Mutating a minibinder against a cobalamin-binding domain protein

The target was a cobalamin B12-binding domain-containing protein from Streptosporangiaceae, or possibly one domain of it. The site lay mainly along one helix, taking in the loop before it, a nearby strand and part of a second helix.

Target sequence: MGRELSGPRAVVSTTASDSHTWNLVFLQLLLEEYGFNVRNLGACVPVDELVSGCLSERPRLLVLSTVNGHGFIEAPEYIRRIRQCAELRGLPVVIGGNLNVNGEVPEKDVRTLLRLGFDGVFVTADSVQEFRCFLARSGTAAAG

Starting minibinder, 76 residues: SELRRRFRQLSKSQKKKAYRIVLERILGFSDEEVRKYEDNRDDQDQQIGIIEDLFIERIERNEAVAEDILDYVRSQ

Computed backbone of the complex, before any changes:
């Protein structure tokens, strides 16, 4: 029924300090609209657990979401660990949500995350629409 | 639609029960996973308005779930 393995795998997850869960439900619904088969790792996911989950699931997309304001501080370790895994080379990794306690993420910090290896950073007021655009372009490739 | 109108008229408590059906039958959550989401009440209250339209759209695409939710609403 809803857990069929017909589409490309995506993993959605939080970071270790983030106990929020409903942002992941939103992301799972959205990704499923674009044809992904979603593995939702839930709240409070330490980096070791995330890496292990990606190695087990071998997804075509990893989506990190955090709304507690600490995402910019935590994100570098997460992307570093993913990029260190040869088995996950080429995995598209995106991050979004409220990454800063004051609600704003300066453009320089977005550029920093992209330099660290994220393929997309969705932290603006238009981030949902920007993410939909990203998925529309990726959905054609993921379906192929 | 009638489902969308009725869903939006549900009380907070009634919406919580409807969301359980969506989580279990559409998103495939285990009972333990659902409880974690229900235990995040403050997070749920802040975010559920953001995702409600997507929930309704997914319910409308699944006739069995839509009928179950309509039956639930009518039983209240």
């Amino acid at each position: 029924m809803g857990r069929e393995l017909s589409g490309p795998r995506a993993v959605v997850s939080t970071t270790a300090s983030d106990s929020h869960t409903w942002n992941l439900v939103f992301l799972q619904l959205l990704l499923e609209e674009y044809g992904f088969n979603v593995r939702n790792l839930g709240a409070c996911v330490p980096v070791d657990e995330l890496v292990s989950g990606c190695l087990s699931e071998r997804p075509r997309l990893l989506v990190l979401s955090t709304v507690n304001g600490h995402g910019f501080i935590e994100a570098p370790e997460y992307i570093r660990r993913i990029r260190q895994c040869a088995e996950l080379r080429g995995l598209p990794v995106v991050i979004g949500g409220n990454l800063n306690v004051n609600g704003e993420v300066p453009e320089k910090d977005v550029r920093t995350l992209l330099r660290l290896g994220f393929d997309g950073v969705f932290v603006t007021a238009d981030s949902v629409q920007e993410f939909r655009c990203f998925l529309a372009r990726s959905g054609t490739a993921a379906a192929g | 639609s009638e489902l969308r109108r009725r869903f939006r008229q549900l009380s907070k408590s009634q919406k919580k029960k409807a969301y359980r059906i969506v989580l279990e039958r559409i998103l495939g959550f285990s009972d333990e996973e659902v409880r974690k989401y229900e235990d995040n009440r403050d997070d749920q209250d802040q975010q559920i308005g953001i995702i409600e339209d997507l929930f309704i759209e997914r319910i409308e695409r699944n006739e069995a779930v839509a009928e179950d939710i309509l039956d639930y609403v009518r039983s209240q």

All structures and binding outcomes here were computed rather than measured. Each candidate was made from the template, the best design up to that point, and compared with it.

The first candidate carried N40->Q in binder helix 3, with I51->T and E57->R in helix 4, and outperformed the start in silico. The start had no reliable pose, but now binder Q40 hydrogen-bonded to the target loop at S19 and T21, and T51 grazed target F26 and L29. Binder R57 formed a salt bridge with target E33, which glutamate would presumably have repelled, although it also lay near the target's positive R132. All three mutations were kept, their separate effects unknown.

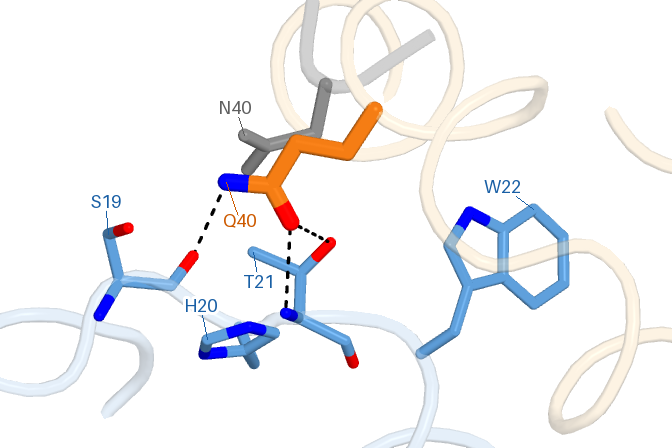
Binder N40->Q, with the old side chain gray, the new one orange, and target S19, H20, T21 and W22 blue. Only one of the repeated predictions is pictured each time, with dashes for its possible hydrogen bonds; the description keeps to bonds found in a majority of the models.

Q47->M, in helix 4, had an essentially neutral predicted effect. Glutamine had rested against target W22, and methionine reached F26 too, while binder R58 stopped packing against target E32. The template stayed unchanged.

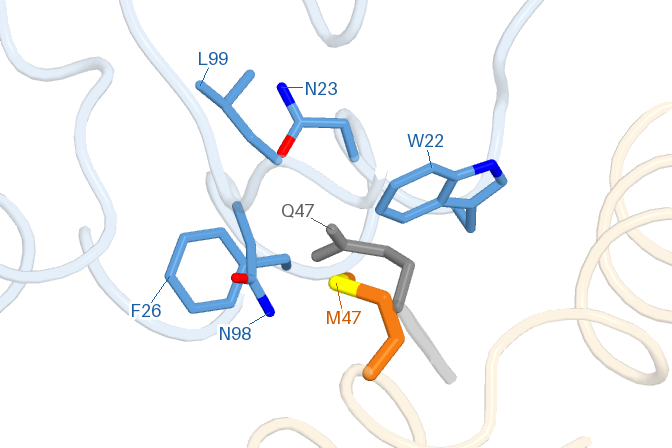
Binder Q47->M near target W22, N23 and F26.

Q47->M returned alongside I26->L in helix 2, and this pair outperformed the template in silico and replaced it. M47 now lay against target F26 and V128, suitable company for a flexible nonpolar chain. Since M47 alone had been neutral, I26->L apparently mattered, by itself or in combination. The contacts did not show why, as neither residue at binder position 26 steadily touched the target.

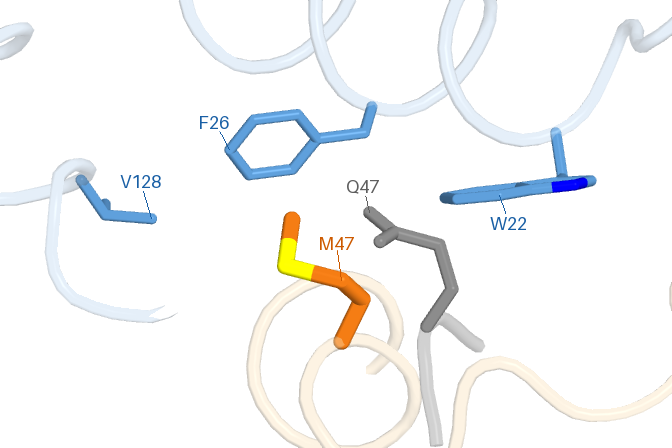
Binder Q47->M with target W22, F26 and V128, the old binder superposed on the new pose.

For V34->L, Q40->N and Q46->E, the predicted effect was negative. Asparagine, one methylene shorter than glutamine, kept the hydrogen bond to the backbone of target S19 but lost the one to T21. Binder positions 34 and 46 had little or no target contact, so shorter reach was a plausible, though unisolated, cause.

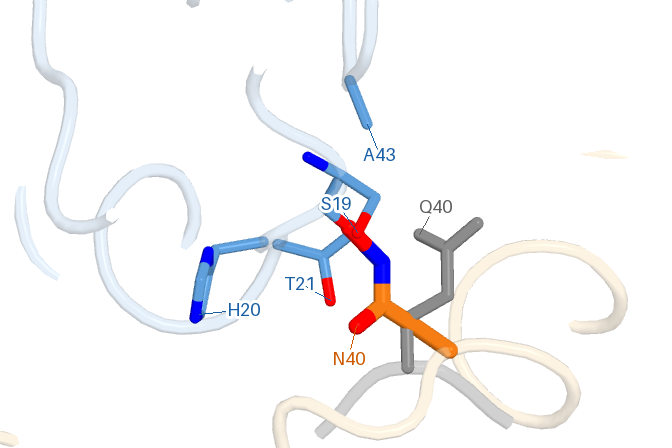
Binder Q40->N with target S19, H20 and T21, the old binder superposed on the new pose.

With T51->V alone, the candidate underperformed by a wide margin in silico. Threonine had only brushed target F26 and L29, whereas valine packed against W22 and F26. Further along, binder L54 lost target L30, and R57 no longer packed against target E33. Replacing a hydroxyl with a methyl may have altered how helix 4 sat, despite the closer local packing.

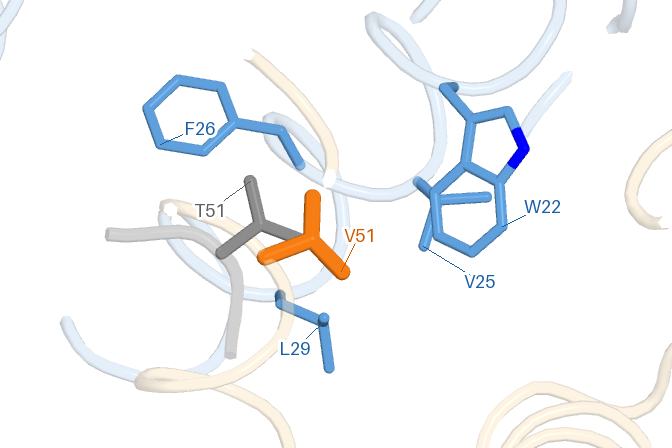
Binder T51->V among target W22, V25, F26 and L29.

F29->V and L54->K together had a strongly negative predicted effect, leaving no reliable pose. Binder F29, in a loop, had touched target V25, while L54 in helix 4 had nestled among target F26, L29, L30 and E33. Burying a charge in that largely nonpolar patch was probably costly, though the loop mutation may have contributed.

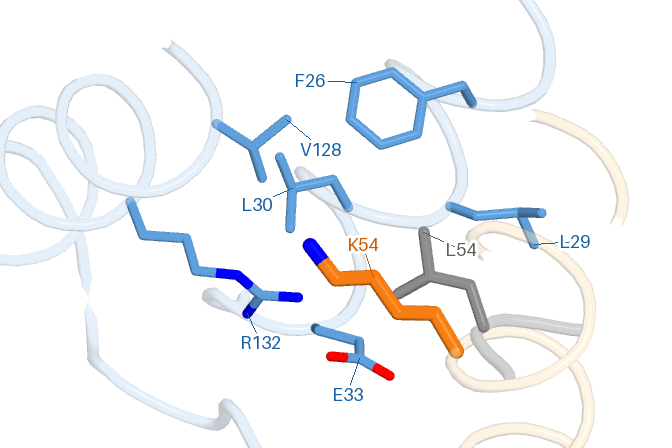
Binder L54->K laid onto the template's pose, near target F26, L29, L30 and E33.

The candidate with M47->I and R57->N badly underperformed in silico and could not be placed with confidence. Neutral asparagine could not reproduce the salt bridge to target E33, and branched isoleucine might have fitted target F26 and V128 less well than methionine. Either could have been responsible.

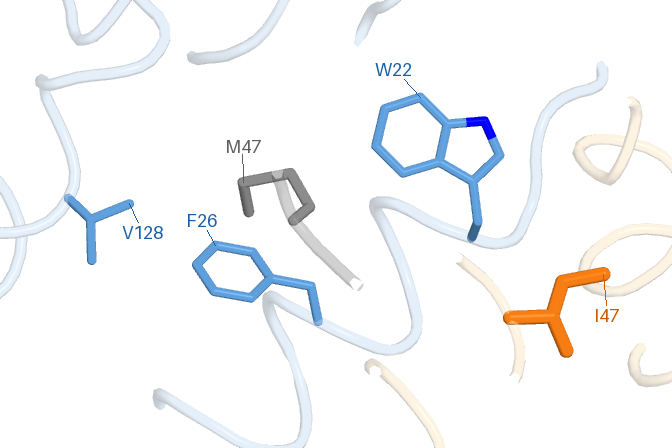
Binder M47->I laid onto the template's pose, near target W22, F26 and V128.

Combining F29->K, Q44->M and F55->L gave a large negative predicted effect and no dependable pose. In the template, binder F29 had touched target V25, loop residue Q44 had lain against target W22, and F55 in helix 4 had covered target V25 and L29. Removing both rings around V25 may have thinned the nonpolar packing too far.

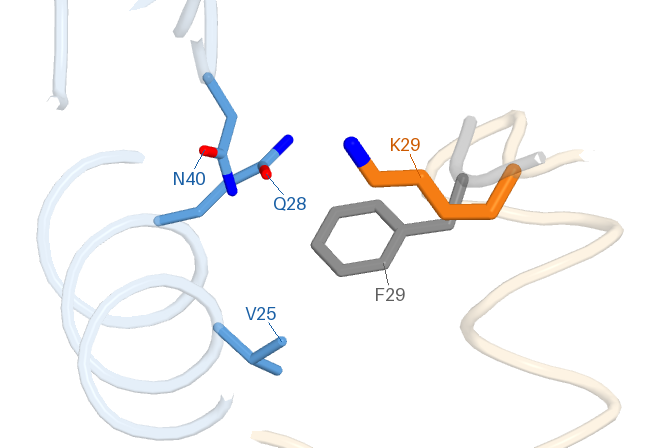
Binder F29->K near target V25, Q28 and N40.

F29->H with F55->L underperformed the template in silico. Histidine exchanged target V25 for a hydrogen bond to Q28 and contact with target N40, while the smaller L55 kept target L29 but also let go of V25. New contacts apparently did not make up for those losses, though the two mutations could not be separated.

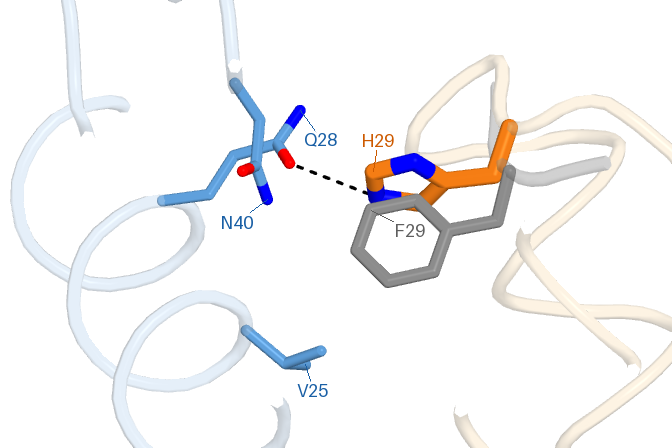
Binder F29->H beside target V25, Q28 and N40.

E33->Q and R41->L, both in binder helix 3, had a positive predicted effect and were carried forward. Arginine had made no steady target contact, but leucine packed against target W22, whose broad indole ring suits a nonpolar partner. Binder Y19 and Y37 also gained contacts with W22. Binder position 33 stayed clear of the target, making L41 the likelier contributor, although it was not tested alone.

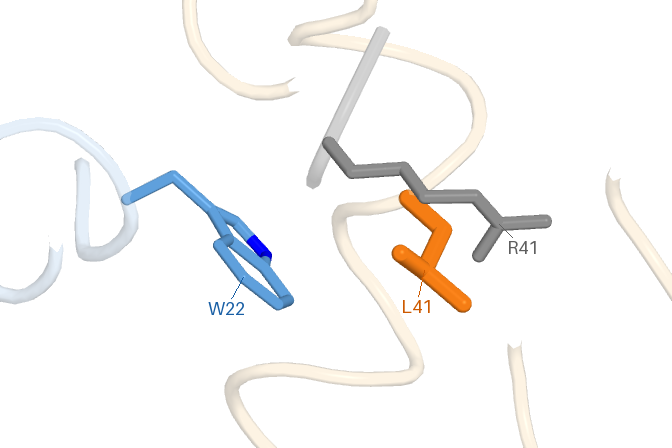
Binder R41->L beside target W22.

The pair F29->L and Q40->N underperformed heavily in silico. At binder position 29, leucine only skimmed the target, as phenylalanine had in this template. Asparagine kept a hydrogen bond to target T21 but lost glutamine's bonds to the backbone of S19 and T21, again suggesting that this loop called for the longer amide.

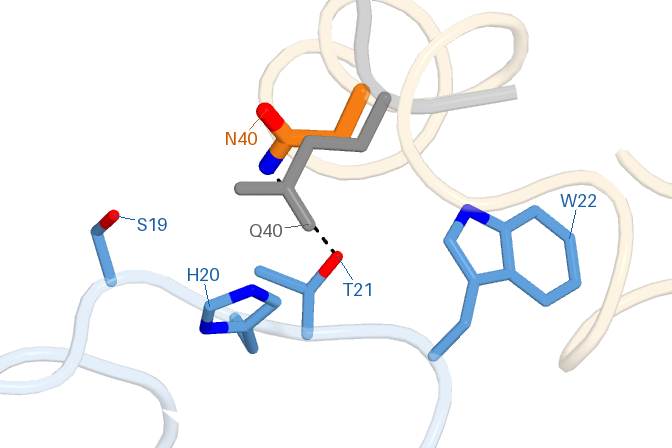
Binder Q40->N beside target S19, H20, T21 and W22.

The predicted effect of L27->I, L54->A and R58->L was sharply negative, and no credible pose emerged. Binder L27 in helix 2 had packed against target Q28 and L29, L54 had filled the patch around target L30, and R58 had formed a salt bridge with target E32. Altered branching, lost bulk and lost charge could each have hurt.

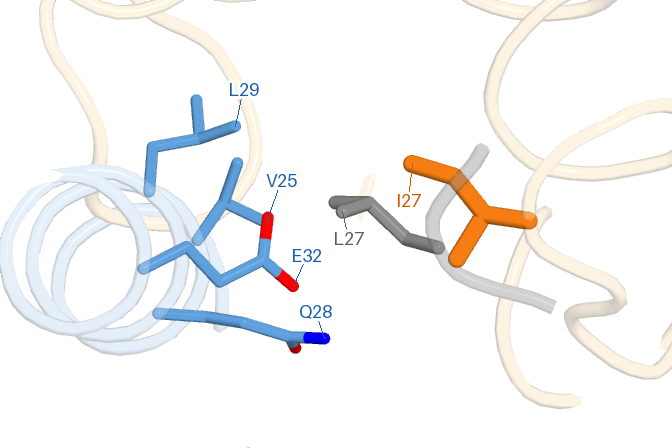
Binder L27->I laid onto the template's pose, near target V25, Q28, L29 and E32.

A candidate bearing L23->F in helix 2 and I48->V in helix 4 outperformed the template in silico and took its place. The partners were unchanged: target W22 and V25 for position 23, and W22 for position 48. One side chain grew while the other shrank, perhaps improving the fit around the tryptophan.

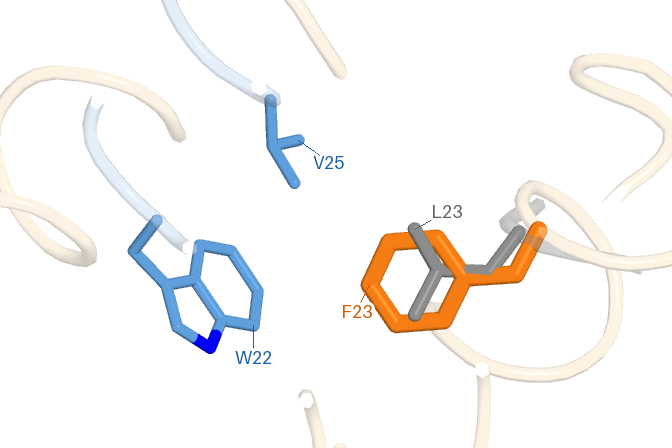
Binder L23->F with target W22 and V25.

D31->E in helix 3 and R74->E in helix 5 produced a negative predicted effect. Neither position steadily touched the target before or after. Binder L27 stopped packing against target Q28 and T51 gained target W22, but these indirect changes offered no clear explanation.

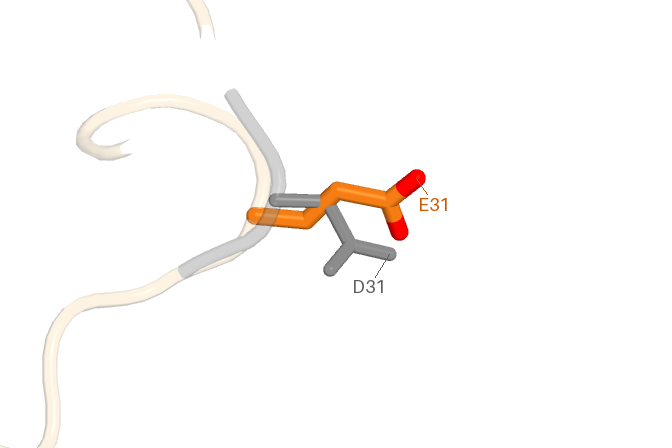
Binder D31->E, with no target residue close enough to draw.

F29->S on its own outperformed the template in silico and was retained. Phenylalanine had leaned on target Q28, whereas serine made no lasting contact. Meanwhile, hydrogen bonds appeared between binder L27 and target Q28, and between binder Q33 and the backbone of target N40. A small polar loop residue may have let its neighbours settle. The L27 bond was no guarantee, however, having also appeared in the candidates with histidine or leucine here.

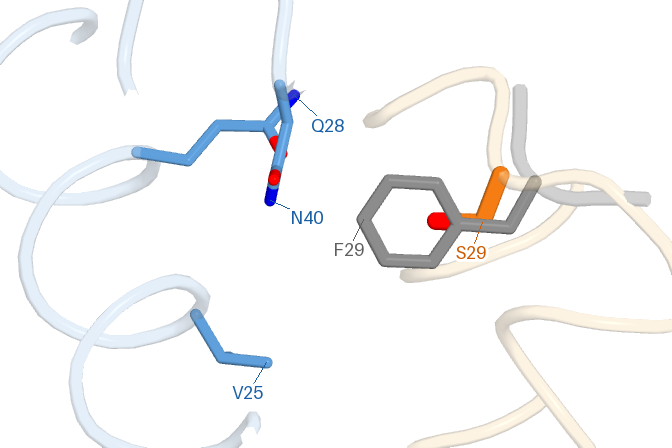
Binder F29->S near target V25, Q28 and N40.

For F55->W with R57->K, the predicted effect was strongly negative, and the pose became uncertain. Tryptophan may have been too bulky for the space F55 occupied among target W22, V25 and L29. Lysine kept the charge but lacked arginine's reach and guanidinium group for pairing with target E33.

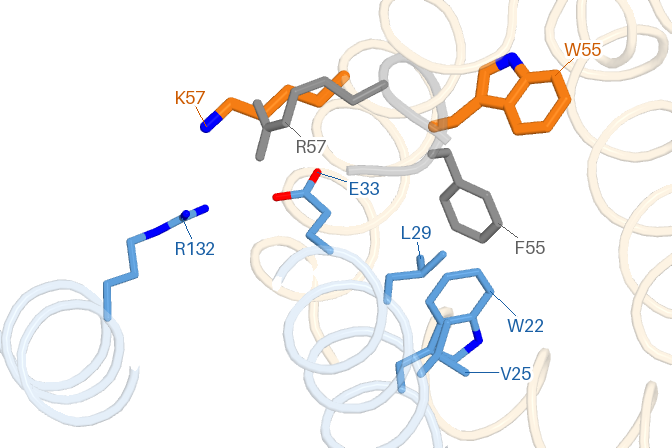
Binder F55->W and R57->K laid onto the template's pose, near target W22, V25, L29, E33 and R132.

With Y19->F, L26->K and L27->M, all in helix 2, the candidate greatly underperformed in silico. F19 still touched target W22, and K26 formed a salt bridge with target E32, which leucine had merely grazed. But M27 left target Q28 and L29 for V25 and N40, the pose shifted, and binder F23 lost target W22. The rearrangement seemingly cost more than the salt bridge returned.

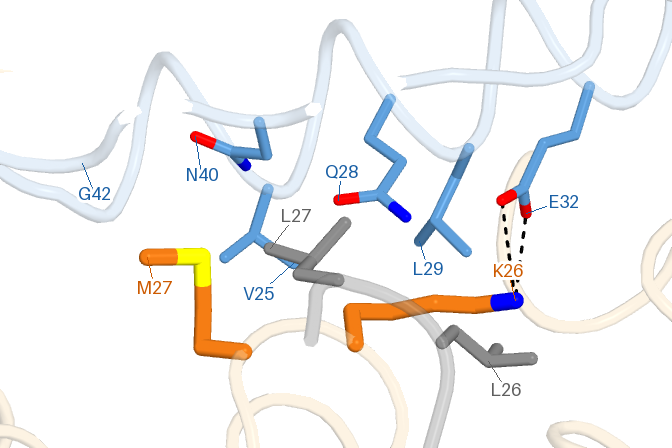
Binder L26->K and L27->M near target V25, Q28, L29, E32 and N40, the old binder superposed on the new pose.

L41->F and M47->Q had a large negative predicted effect. Phenylalanine preserved the contact with target W22. Methionine had by now packed against target W22, N23 and F26, while glutamine only brushed the latter two, and binder Q44 lost its bond to the backbone of target T21. Because glutamine and methionine had tied earlier, either M47 had grown more important in this template or the bulkier F41 was also at fault.

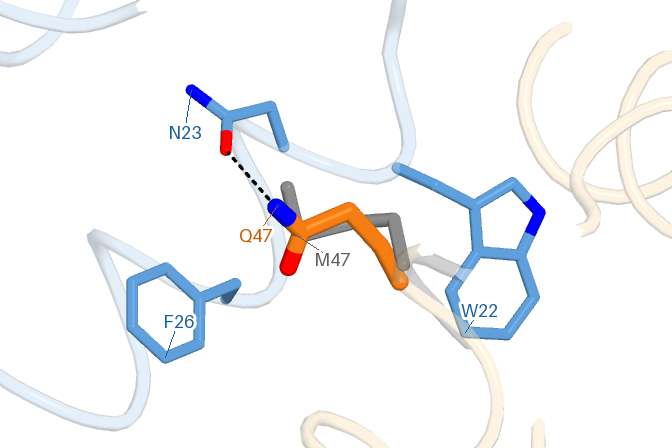
Binder M47->Q with target W22, N23 and F26.

The best design was therefore the F29->S candidate, which far outperformed the start in silico and had a confidently predicted interface. It carried L23->F, I26->L, F29->S, E33->Q, N40->Q, R41->L, Q47->M, I48->V, I51->T and E57->R.

Final sequence: SELRRRFRQLSKSQKKKAYRIVFERLLGSSDEQVRKYEDQLDDQDQMVGITEDLFIRRIERNEAVAEDILDYVRSQ

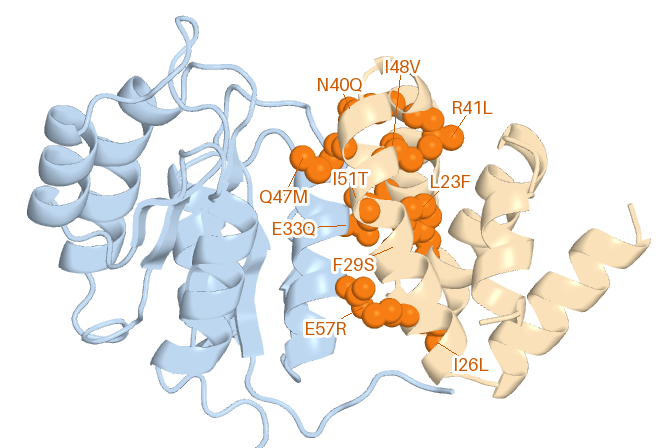
The final complex, with the target pale blue, the binder pale orange and side chains that differ from the start as orange spheres.

Overall, the predictions favored a binder that enclosed target W22 with aromatic and aliphatic side chains, here Y19, F23, Y37, L41, M47 and V48. They favored continuing that nonpolar cover over target V25, F26, L29 and L30 with binder L27, I50, L54 and F55. Polar groups held the two ends: binder Q40 and Q44 hydrogen-bonded to the target backbone between S19 and W22, while R57 and R58 paired with target E33 and E32. Along one side, binder Q33 and Y37 bonded to target N40.

The predictions also preferred threonine to valine at binder position 51, and serine to phenylalanine at 29. With less certainty, because the mutations came in groups, they argued against shortening binder Q40, charging or shrinking L54, resizing F55, and replacing L27 or either arginine. An added contact was not enough when the surrounding packing gave way.